# Antibody Fv variants against a gammaproteobacterial ABM domain-containing protein

Target sequence: MIVIRIRLKVDQENKHALLTHLKTEVQKNKTLSGCLTYSLYQDVSESNTYLLYEEWDNLESFNLYKNSAEFQKIMIALSPLLAGPPDSVYYDSEIVGP

Starting Fv, numbered sequentially along each chain: VH: EVQLQQSGPELVKPGASVKMSCKASGYTSTDLLAHWVKQKPGQGLEWIGYIFASDGYIKYNEKFKGKATLTSDKSSSTAYMELSSLTSEDSAVYYCARYSYMAYWGQGTLVTVSA VL: DIVMTQSPATLSVTPGDRVSLSCRASQSVYGFLHWYRQKSHESPRLLIKYVSTLESGIPSRFSGSGSGSDFTLSINSVEPEDVGVYYCQNTIVVPATFGSGTKLEIK

Backbone model:
Amino acid sequence: MIVIRIRLKVDQENKHALLTHLKTEVQKNKTLSGCLTYSLYQDVSESNTYLLYEEWDNLESFNLYKNSAEFQKIMIALSPLLAGPPDSVYYDSEIVGP
Amino acid sequence: EVQLQQSGPELVKPGASVKMSCKASGYTSTDLLAHWVKQKPGQGLEWIGYIFASDGYIKYNEKFKGKATLTSDKSSSTAYMELSSLTSEDSAVYYCARYSYMAYWGQGTLVTVSA
Amino acid sequence: DIVMTQSPATLSVTPGDRVSLSCRASQSVYGFLHWYRQKSHESPRLLIKYVSTLESGIPSRFSGSGSGSDFTLSINSVEPEDVGVYYCQNTIVVPATFGSGTKLEIK
Repeated sequence: MIVIRIRLKVDQENKHALLTHLKTEVQKNKTLSGCLTYSLYQDVSESNTYLLYEEWDNLESFNLYKNSAEFQKIMIALSPLLAGPPDSVYYDSEIVGP
Repeated sequence: EVQLQQSGPELVKPGASVKMSCKASGYTSTDLLAHWVKQKPGQGLEWIGYIFASDGYIKYNEKFKGKATLTSDKSSSTAYMELSSLTSEDSAVYYCARYSYMAYWGQGTLVTVSA
Repeated sequence: DIVMTQSPATLSVTPGDRVSLSCRASQSVYGFLHWYRQKSHESPRLLIKYVSTLESGIPSRFSGSGSGSDFTLSINSVEPEDVGVYYCQNTIVVPATFGSGTKLEIK
């Protein structure tokens, strides 16, 4: 199972636009083949910081999404809204308990 | 408009450390992202890392982990970089820059490491 | 790390020429691509952000284009003040790497 953790920092003035794009993307991507989880969280200690959390059944499924036209469109739309480079980490993971 | 003022040039011996500053003035939001960039004489630009003043979040280029230490003082709108265990390879101009697309650049801090 | 490859390394031109500077990323950087010019003994200056958006105060003779991993900075009529080194940079991931630069010279 592939776990994707993306930390996003947004300028206050761009927050509404960022959330509009990401809320749509979250709802759409929950239905993608191989996507097990796709959720956006806000850091309770820093309101301009968000975590995009994804789980994919394998790396191939994630790479098909990452190489899609849809992914390219959302990345282009988000790029001017972010306060800095996205911080992305991919984990190859196993469930070890509830 | 945002202006970035960096600390003055440093002449230091090998093995020493140096700490430089980058003070922002003018209209800035609370999201004070500061990038640091190295440029050796006659060479290109090398990204060192960034720090967010709002929460102290830091990311380094792996190449500079252990060499550079980034800090900030939110109350003074100042970002800092410390370079440790200096060698002649650290002789360069060091820039700070603001925003993700680096719209504002400091004037640079020249570091010269000389025996 | 994303390698940013710029070509040519040096470009010698005559004032009034139209020029194009190439930047190629080792993987897609989408819209997270910016262009800078550094004149001799100066700090870099942002010219174009997010592939094609001209920074305030930059002359309209500058333009940017491209997508994915292939990008171009164009100057539609080079002026003597355009001499300098041009860098591309991606900000899609950490490290936010720069290209090696293209030096623009006047013949």

All structures and effects on binding here came from prediction, not laboratory tests.

## Heavy-chain Y57W

Heavy-chain Y57, in CDR-H2, lay against target R7 and hydrogen-bonded to D87. With tryptophan there, predicted affinity held about steady, and the starting design was kept. The larger ring touched R7 and K9 but lacked the D87 bond. Heavy-chain S54 and D55 also lost their bonds to target K9 and R7, respectively, perhaps offsetting the added contact.

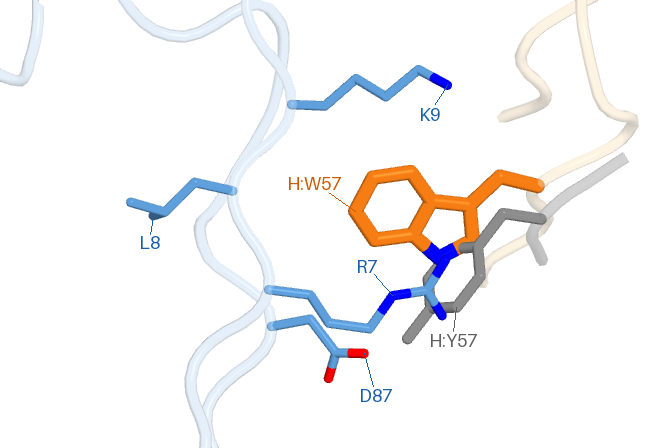
Heavy-chain Y57W near target R7, K9 and D87, with the old side chain gray, the new one orange and target residues blue. Dashes in these pictures mark polar contacts in a single prediction; the text counts only contacts that most of the models share.

## Heavy-chain S54E and light-chain V94I

Heavy-chain S54 hydrogen-bonded to target K9, while light-chain V94 grazed P86. Predicted affinity fell, and the pair was dropped. The variant could not be placed reliably on the target. Repulsion from target E46 was one possible cause, but neither substitution was isolated.

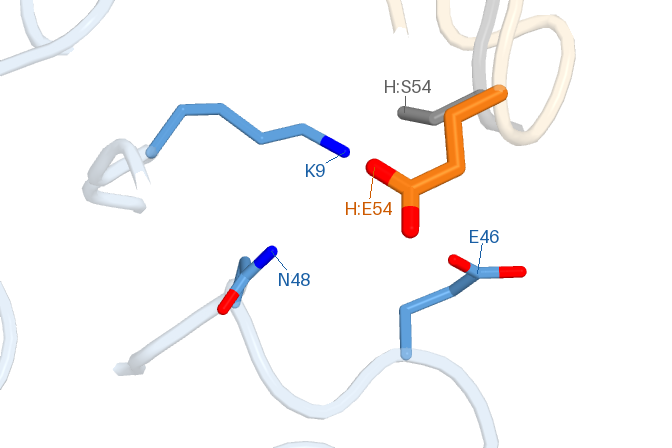
Heavy-chain S54E near target K9, E46 and N48.

## Heavy-chain Y57R and light-chain G31K

These substitutions replaced the tyrosine bridging target R7 and D87 and a CDR-L1 glycine that skimmed I76 and S79. The variant was expected to bind far less avidly and was discarded. Its pose was uncertain. Arginine may have repelled R7, or lysine may have crowded the target helix.

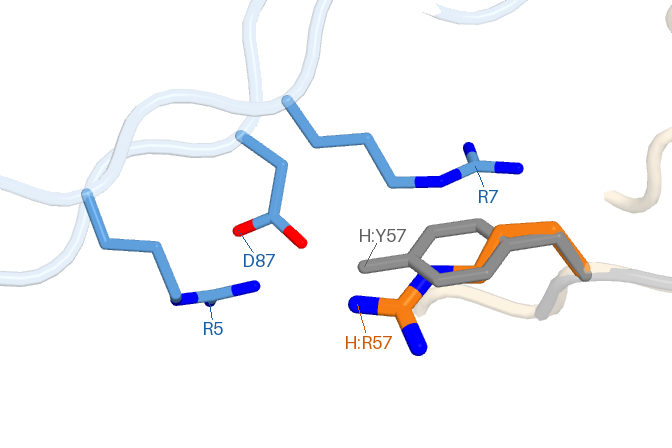
Heavy-chain Y57R near target R5, R7 and D87, overlaid on the earlier design's pose.

## Heavy-chain F52L and Y57V, light-chain G31H and F32L

Heavy-chain F52 rested on target K9 and A83, and Y57 engaged R7 and D87. Light-chain G31 brushed I76 and S79, while F32 covered M75, S79, L82 and P86. The variant was modelled as a far looser binder and rejected. No dependable pose emerged, plausibly because smaller side chains replaced aromatic rings in both chains.

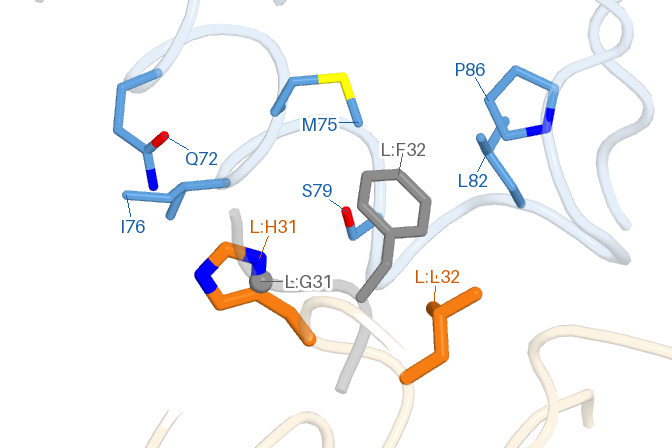
Light-chain F32L and G31H near target M75, I76, S79, L82 and P86.

## Heavy-chain S100H

Heavy-chain S100, in CDR-H3, touched only target G84. Histidine brought a predicted gain in affinity, making this the best design so far. It lay along A83, G84 and P85 and hydrogen-bonded to the L82 backbone. The longer side chain probably covered loop surface that serine could not reach.

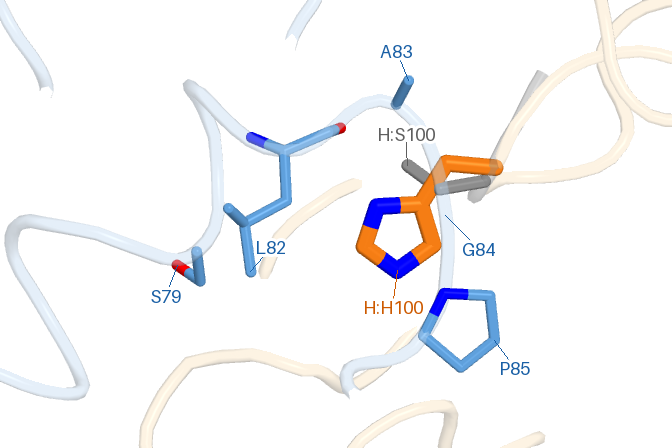
Heavy-chain S100H beside target L82, A83, G84 and P85.

## Light-chain Y30F and G31N

Light-chain Y30 sat against target F71, Q72 and M75, and G31 scarcely reached I76 and S79. Predicted affinity was raised over the best design so far, and both substitutions were carried forward. Phenylalanine kept the same partners, while asparagine touched I76 and hydrogen-bonded to its backbone and to S79. Those bonds offered a likely explanation, although neither substitution was tested alone.

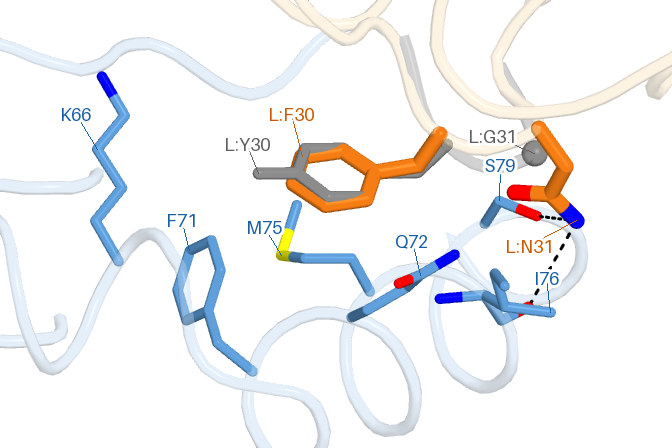
Light-chain Y30F and G31N near target F71, Q72, M75, I76 and S79.

## Heavy-chain L33G, F52D and Y57R, light-chain F30P

Heavy-chain L33 grazed target A83 through P85, F52 met K9 and A83, and Y57 met R7 and D87. Light-chain F30 covered F71, Q72 and M75. Computed affinity fell sharply, and the set was dropped. The binding mode was unresolved. Beyond the loss of aromatic surface, glycine and proline may have altered the loop shapes.

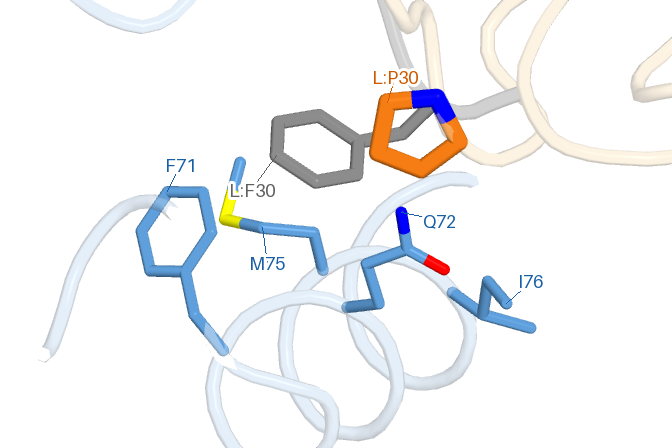
Light-chain F30P near target F71, Q72, M75 and I76.

## Heavy-chain K59N

Heavy-chain K59 lay against target D87 and formed a salt bridge with it. The asparagine variant was expected to bind less avidly, so lysine stayed. N59 hydrogen-bonded to D87, while heavy-chain S54 lost its bond to target K9. A short, neutral amide was apparently a poor substitute for the charge pair.

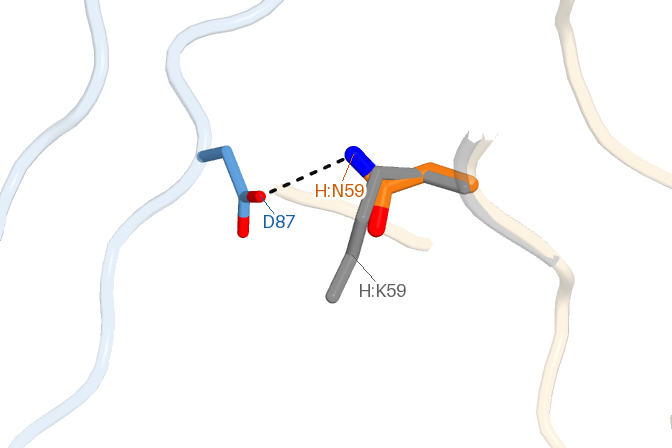
Heavy-chain K59N beside target D87.

## Heavy-chain S54D and Y57R

Heavy-chain S54 bonded to target K9, and Y57 spanned R7 and D87. The result was a looser predicted binder and was not kept. D54 formed a salt bridge with K9 but approached E46, while R57 paired with D43 but pressed against R7. Heavy-chain D55 lost its bridge to R7, and heavy-chain H35 and light-chain T91 left P85. Repulsion and lost contacts probably outweighed the new charge pairs.

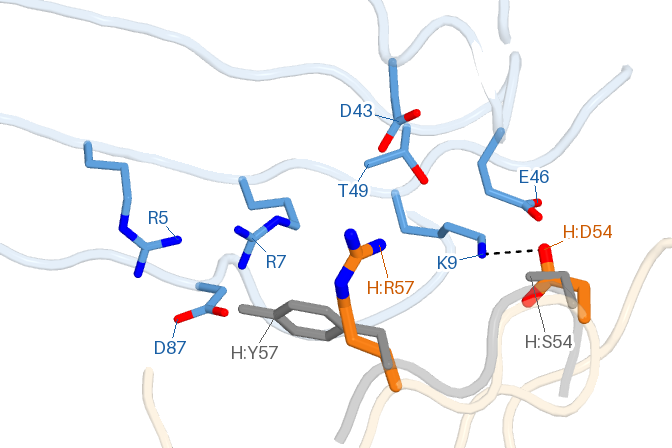
Heavy-chain Y57R and S54D near target R7, K9, D43, E46 and D87.

## Heavy-chain Y50L, S54Q and Y57W, light-chain F30N

Heavy-chain Y50 rested on target P85, S54 bonded to K9, and Y57 contacted R7 and D87. Light-chain F30 met F71, Q72 and M75. A large loss of affinity was predicted, and the variant was rejected. Its placement was unreliable. Y57W alone had been roughly neutral, so suspicion fell on the other substitutions, particularly those removing rings.

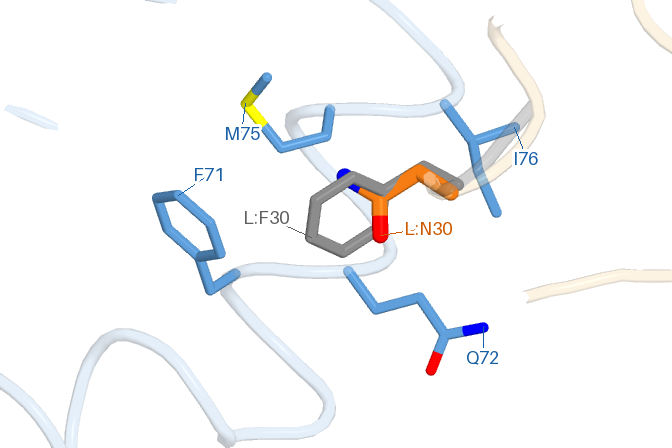
Light-chain F30N near target F71, Q72 and M75, overlaid on the earlier design's pose.

## Light-chain F30L, F32T, I92L and A96S

Light-chain F30 touched target F71, Q72 and M75, and F32 covered M75, S79, L82 and P86. In CDR-L3, I92 brushed M75 and P86, and A96 had no consistent partner. Predicted affinity was greatly lowered, and none was kept. L30 retained its partners, but T32 only grazed S79, L92 only grazed P86, and S96 remained unengaged. Heavy-chain F52 also left target A83. Losing the ring at position 32 seemed the likeliest cause.

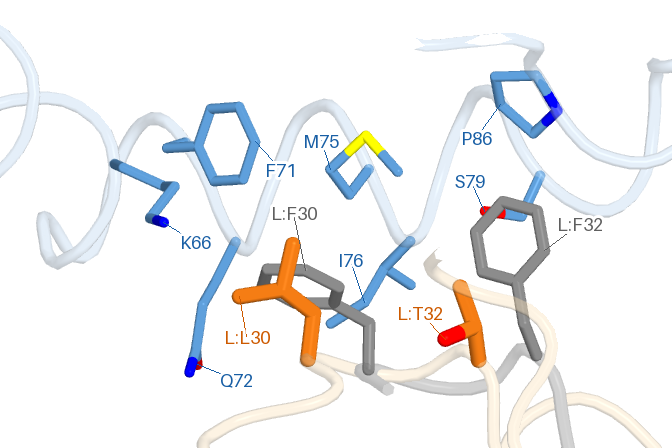
Light-chain F30L and F32T near target F71, M75, S79 and P86.

## Light-chain N31I

Light-chain N31 touched target I76 and hydrogen-bonded to its backbone and to S79. With isoleucine introduced, modelled affinity fell steeply, so asparagine stayed. No credible pose was found. Glycine had been tolerated without those bonds, suggesting that branched, nonpolar bulk added to the cost of losing them.

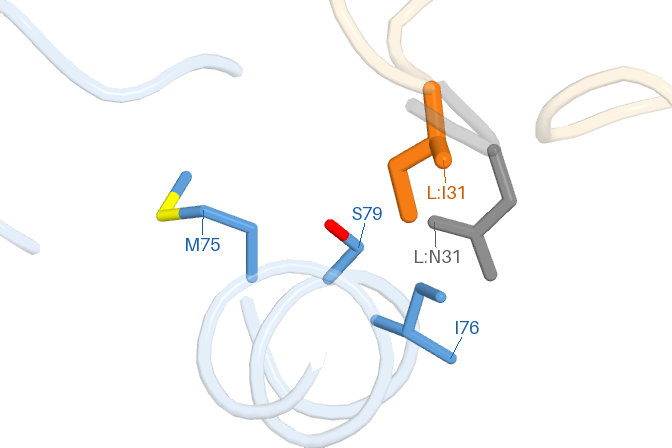
Light-chain N31I near target M75, I76 and S79.

## Heavy-chain L32E, F52P and Y57R, light-chain N31Y

Heavy-chain L32 had no regular target contact, F52 touched target K9 and A83, and Y57 touched R7 and D87. Light-chain N31 bonded to I76 and S79. The variant was expected to bind far more weakly and was discarded. Its pose stayed in doubt. Proline could have distorted CDR-H2 and tyrosine could have crowded I76, but the effects were inseparable.

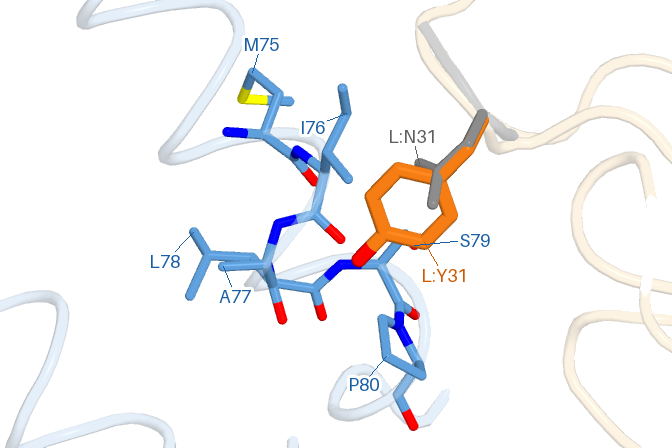
Light-chain N31Y near target I76, S79 and P80, overlaid on the earlier design's pose.

## Heavy-chain D31S and H100M, light-chain F32W and A96I

Heavy-chain D31 and light-chain A96 had no stable target contacts. Heavy-chain H100 lined target L82 through P85, and light-chain F32 covered M75, S79, L82 and P86. The variant was a tighter predicted binder and became the best design so far.

Heavy-chain S31 hydrogen-bonded to target D11 through backbone and side chain, where aspartate had sat near a like charge in the starting design. M100 traded the L82 backbone bond for nonpolar contact along the same loop. Light-chain W32 kept its partners and added a bond to the M75 backbone, I96 reached P85, and I92 settled against M75. These gains apparently outweighed heavy-chain S54 losing K9, and heavy-chain H35 and light-chain T91 losing P85. No single substitution could be credited.

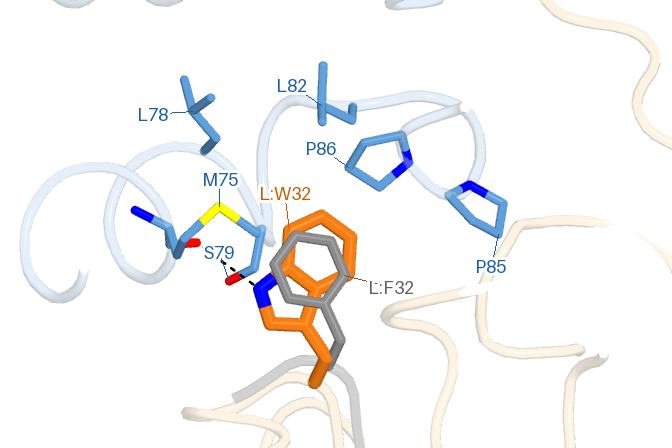
Light-chain F32W near target M75, S79, L82 and P86.

## Heavy-chain M100F and light-chain I96V

Heavy-chain M100 ran along target L82 through P85, and light-chain I96 touched P85. A loss of affinity was predicted, and the pair was dropped. Both new residues kept the same partners, heavy-chain T30 gained bonds to target D11, and heavy-chain H35 regained P85. The contacts did not explain the decline.

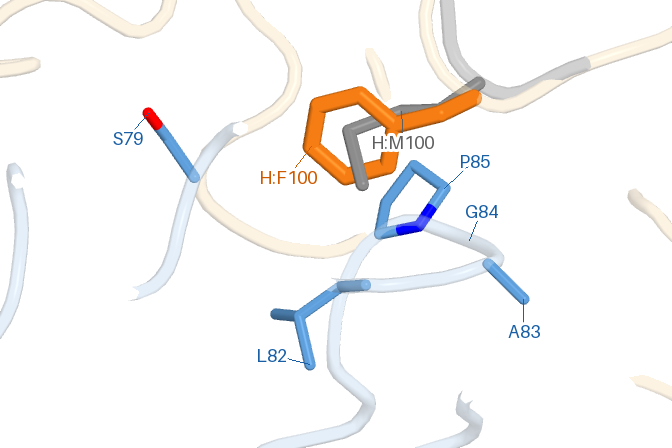
Heavy-chain M100F beside target L82, A83, G84 and P85.

## Heavy-chain S31I and F52G, light-chain N31Q and I92Y

Heavy-chain S31 bonded to target D11, and F52 met K9 and A83. Light-chain N31 engaged I76 and S79, and I92 touched M75. Predicted affinity was sharply lowered, and the set was rejected. The variant found no trustworthy pose, perhaps because it lost a hydroxyl and a ring while adding bulk beside the target helix.

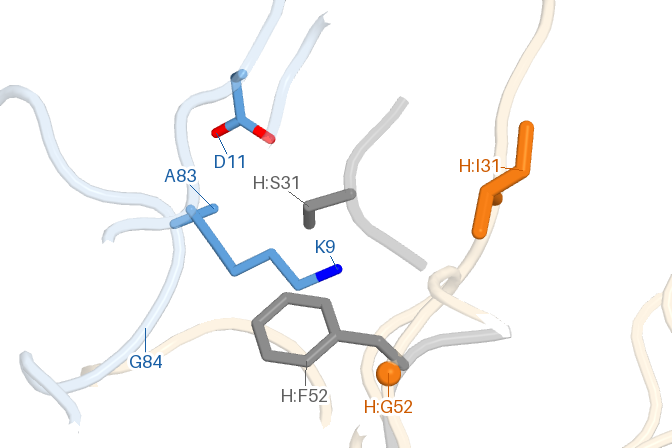
Heavy-chain S31I and F52G near target K9, D11 and A83, overlaid on the earlier design's pose.

## The resulting design

The overall best carried heavy-chain D31S and S100M with light-chain Y30F, G31N, F32W and A96I. It was predicted to bind far better than the starting design, although its interface was modelled with only moderate confidence.

Final sequence: VH: EVQLQQSGPELVKPGASVKMSCKASGYTSTSLLAHWVKQKPGQGLEWIGYIFASDGYIKYNEKFKGKATLTSDKSSSTAYMELSSLTSEDSAVYYCARYMYMAYWGQGTLVTVSA VL: DIVMTQSPATLSVTPGDRVSLSCRASQSVFNWLHWYRQKSHESPRLLIKYVSTLESGIPSRFSGSGSGSDFTLSINSVEPEDVGVYYCQNTIVVPITFGSGTKLEIK

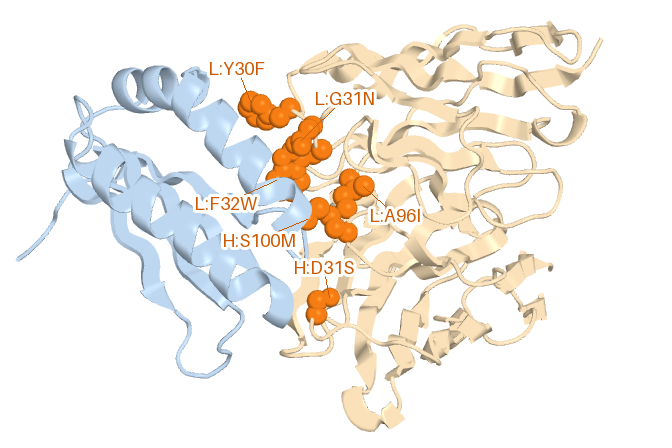
The final complex, with the target pale blue, the binder pale orange and side chains differing from the start as orange spheres.

## What the predictions favored

Along the target helix from F71 to P80, the predictions favored aromatic rings at light-chain 30 and 32 and a compact hydrogen-bonding asparagine at 31, with light-chain Y50 left unchanged against S79 and P80. The target loop from L82 to P86 suited largely nonpolar cover from heavy-chain Y50, F52 and M100 and light-chain W32 and I96.

At the charged patch, the favored arrangement paired heavy-chain D55 with target R7 and K9, heavy-chain K59 with D87, and neutral heavy-chain S31 with D11. Heavy-chain 57 accepted tyrosine or tryptophan.

The clearest substitutions to avoid, each tested alone, were light-chain N31I and heavy-chain K59N. Acids at heavy-chain 54, arginine at heavy-chain 57 and non-aromatic replacements for the interface rings also accompanied weaker predicted binding, but always alongside other substitutions.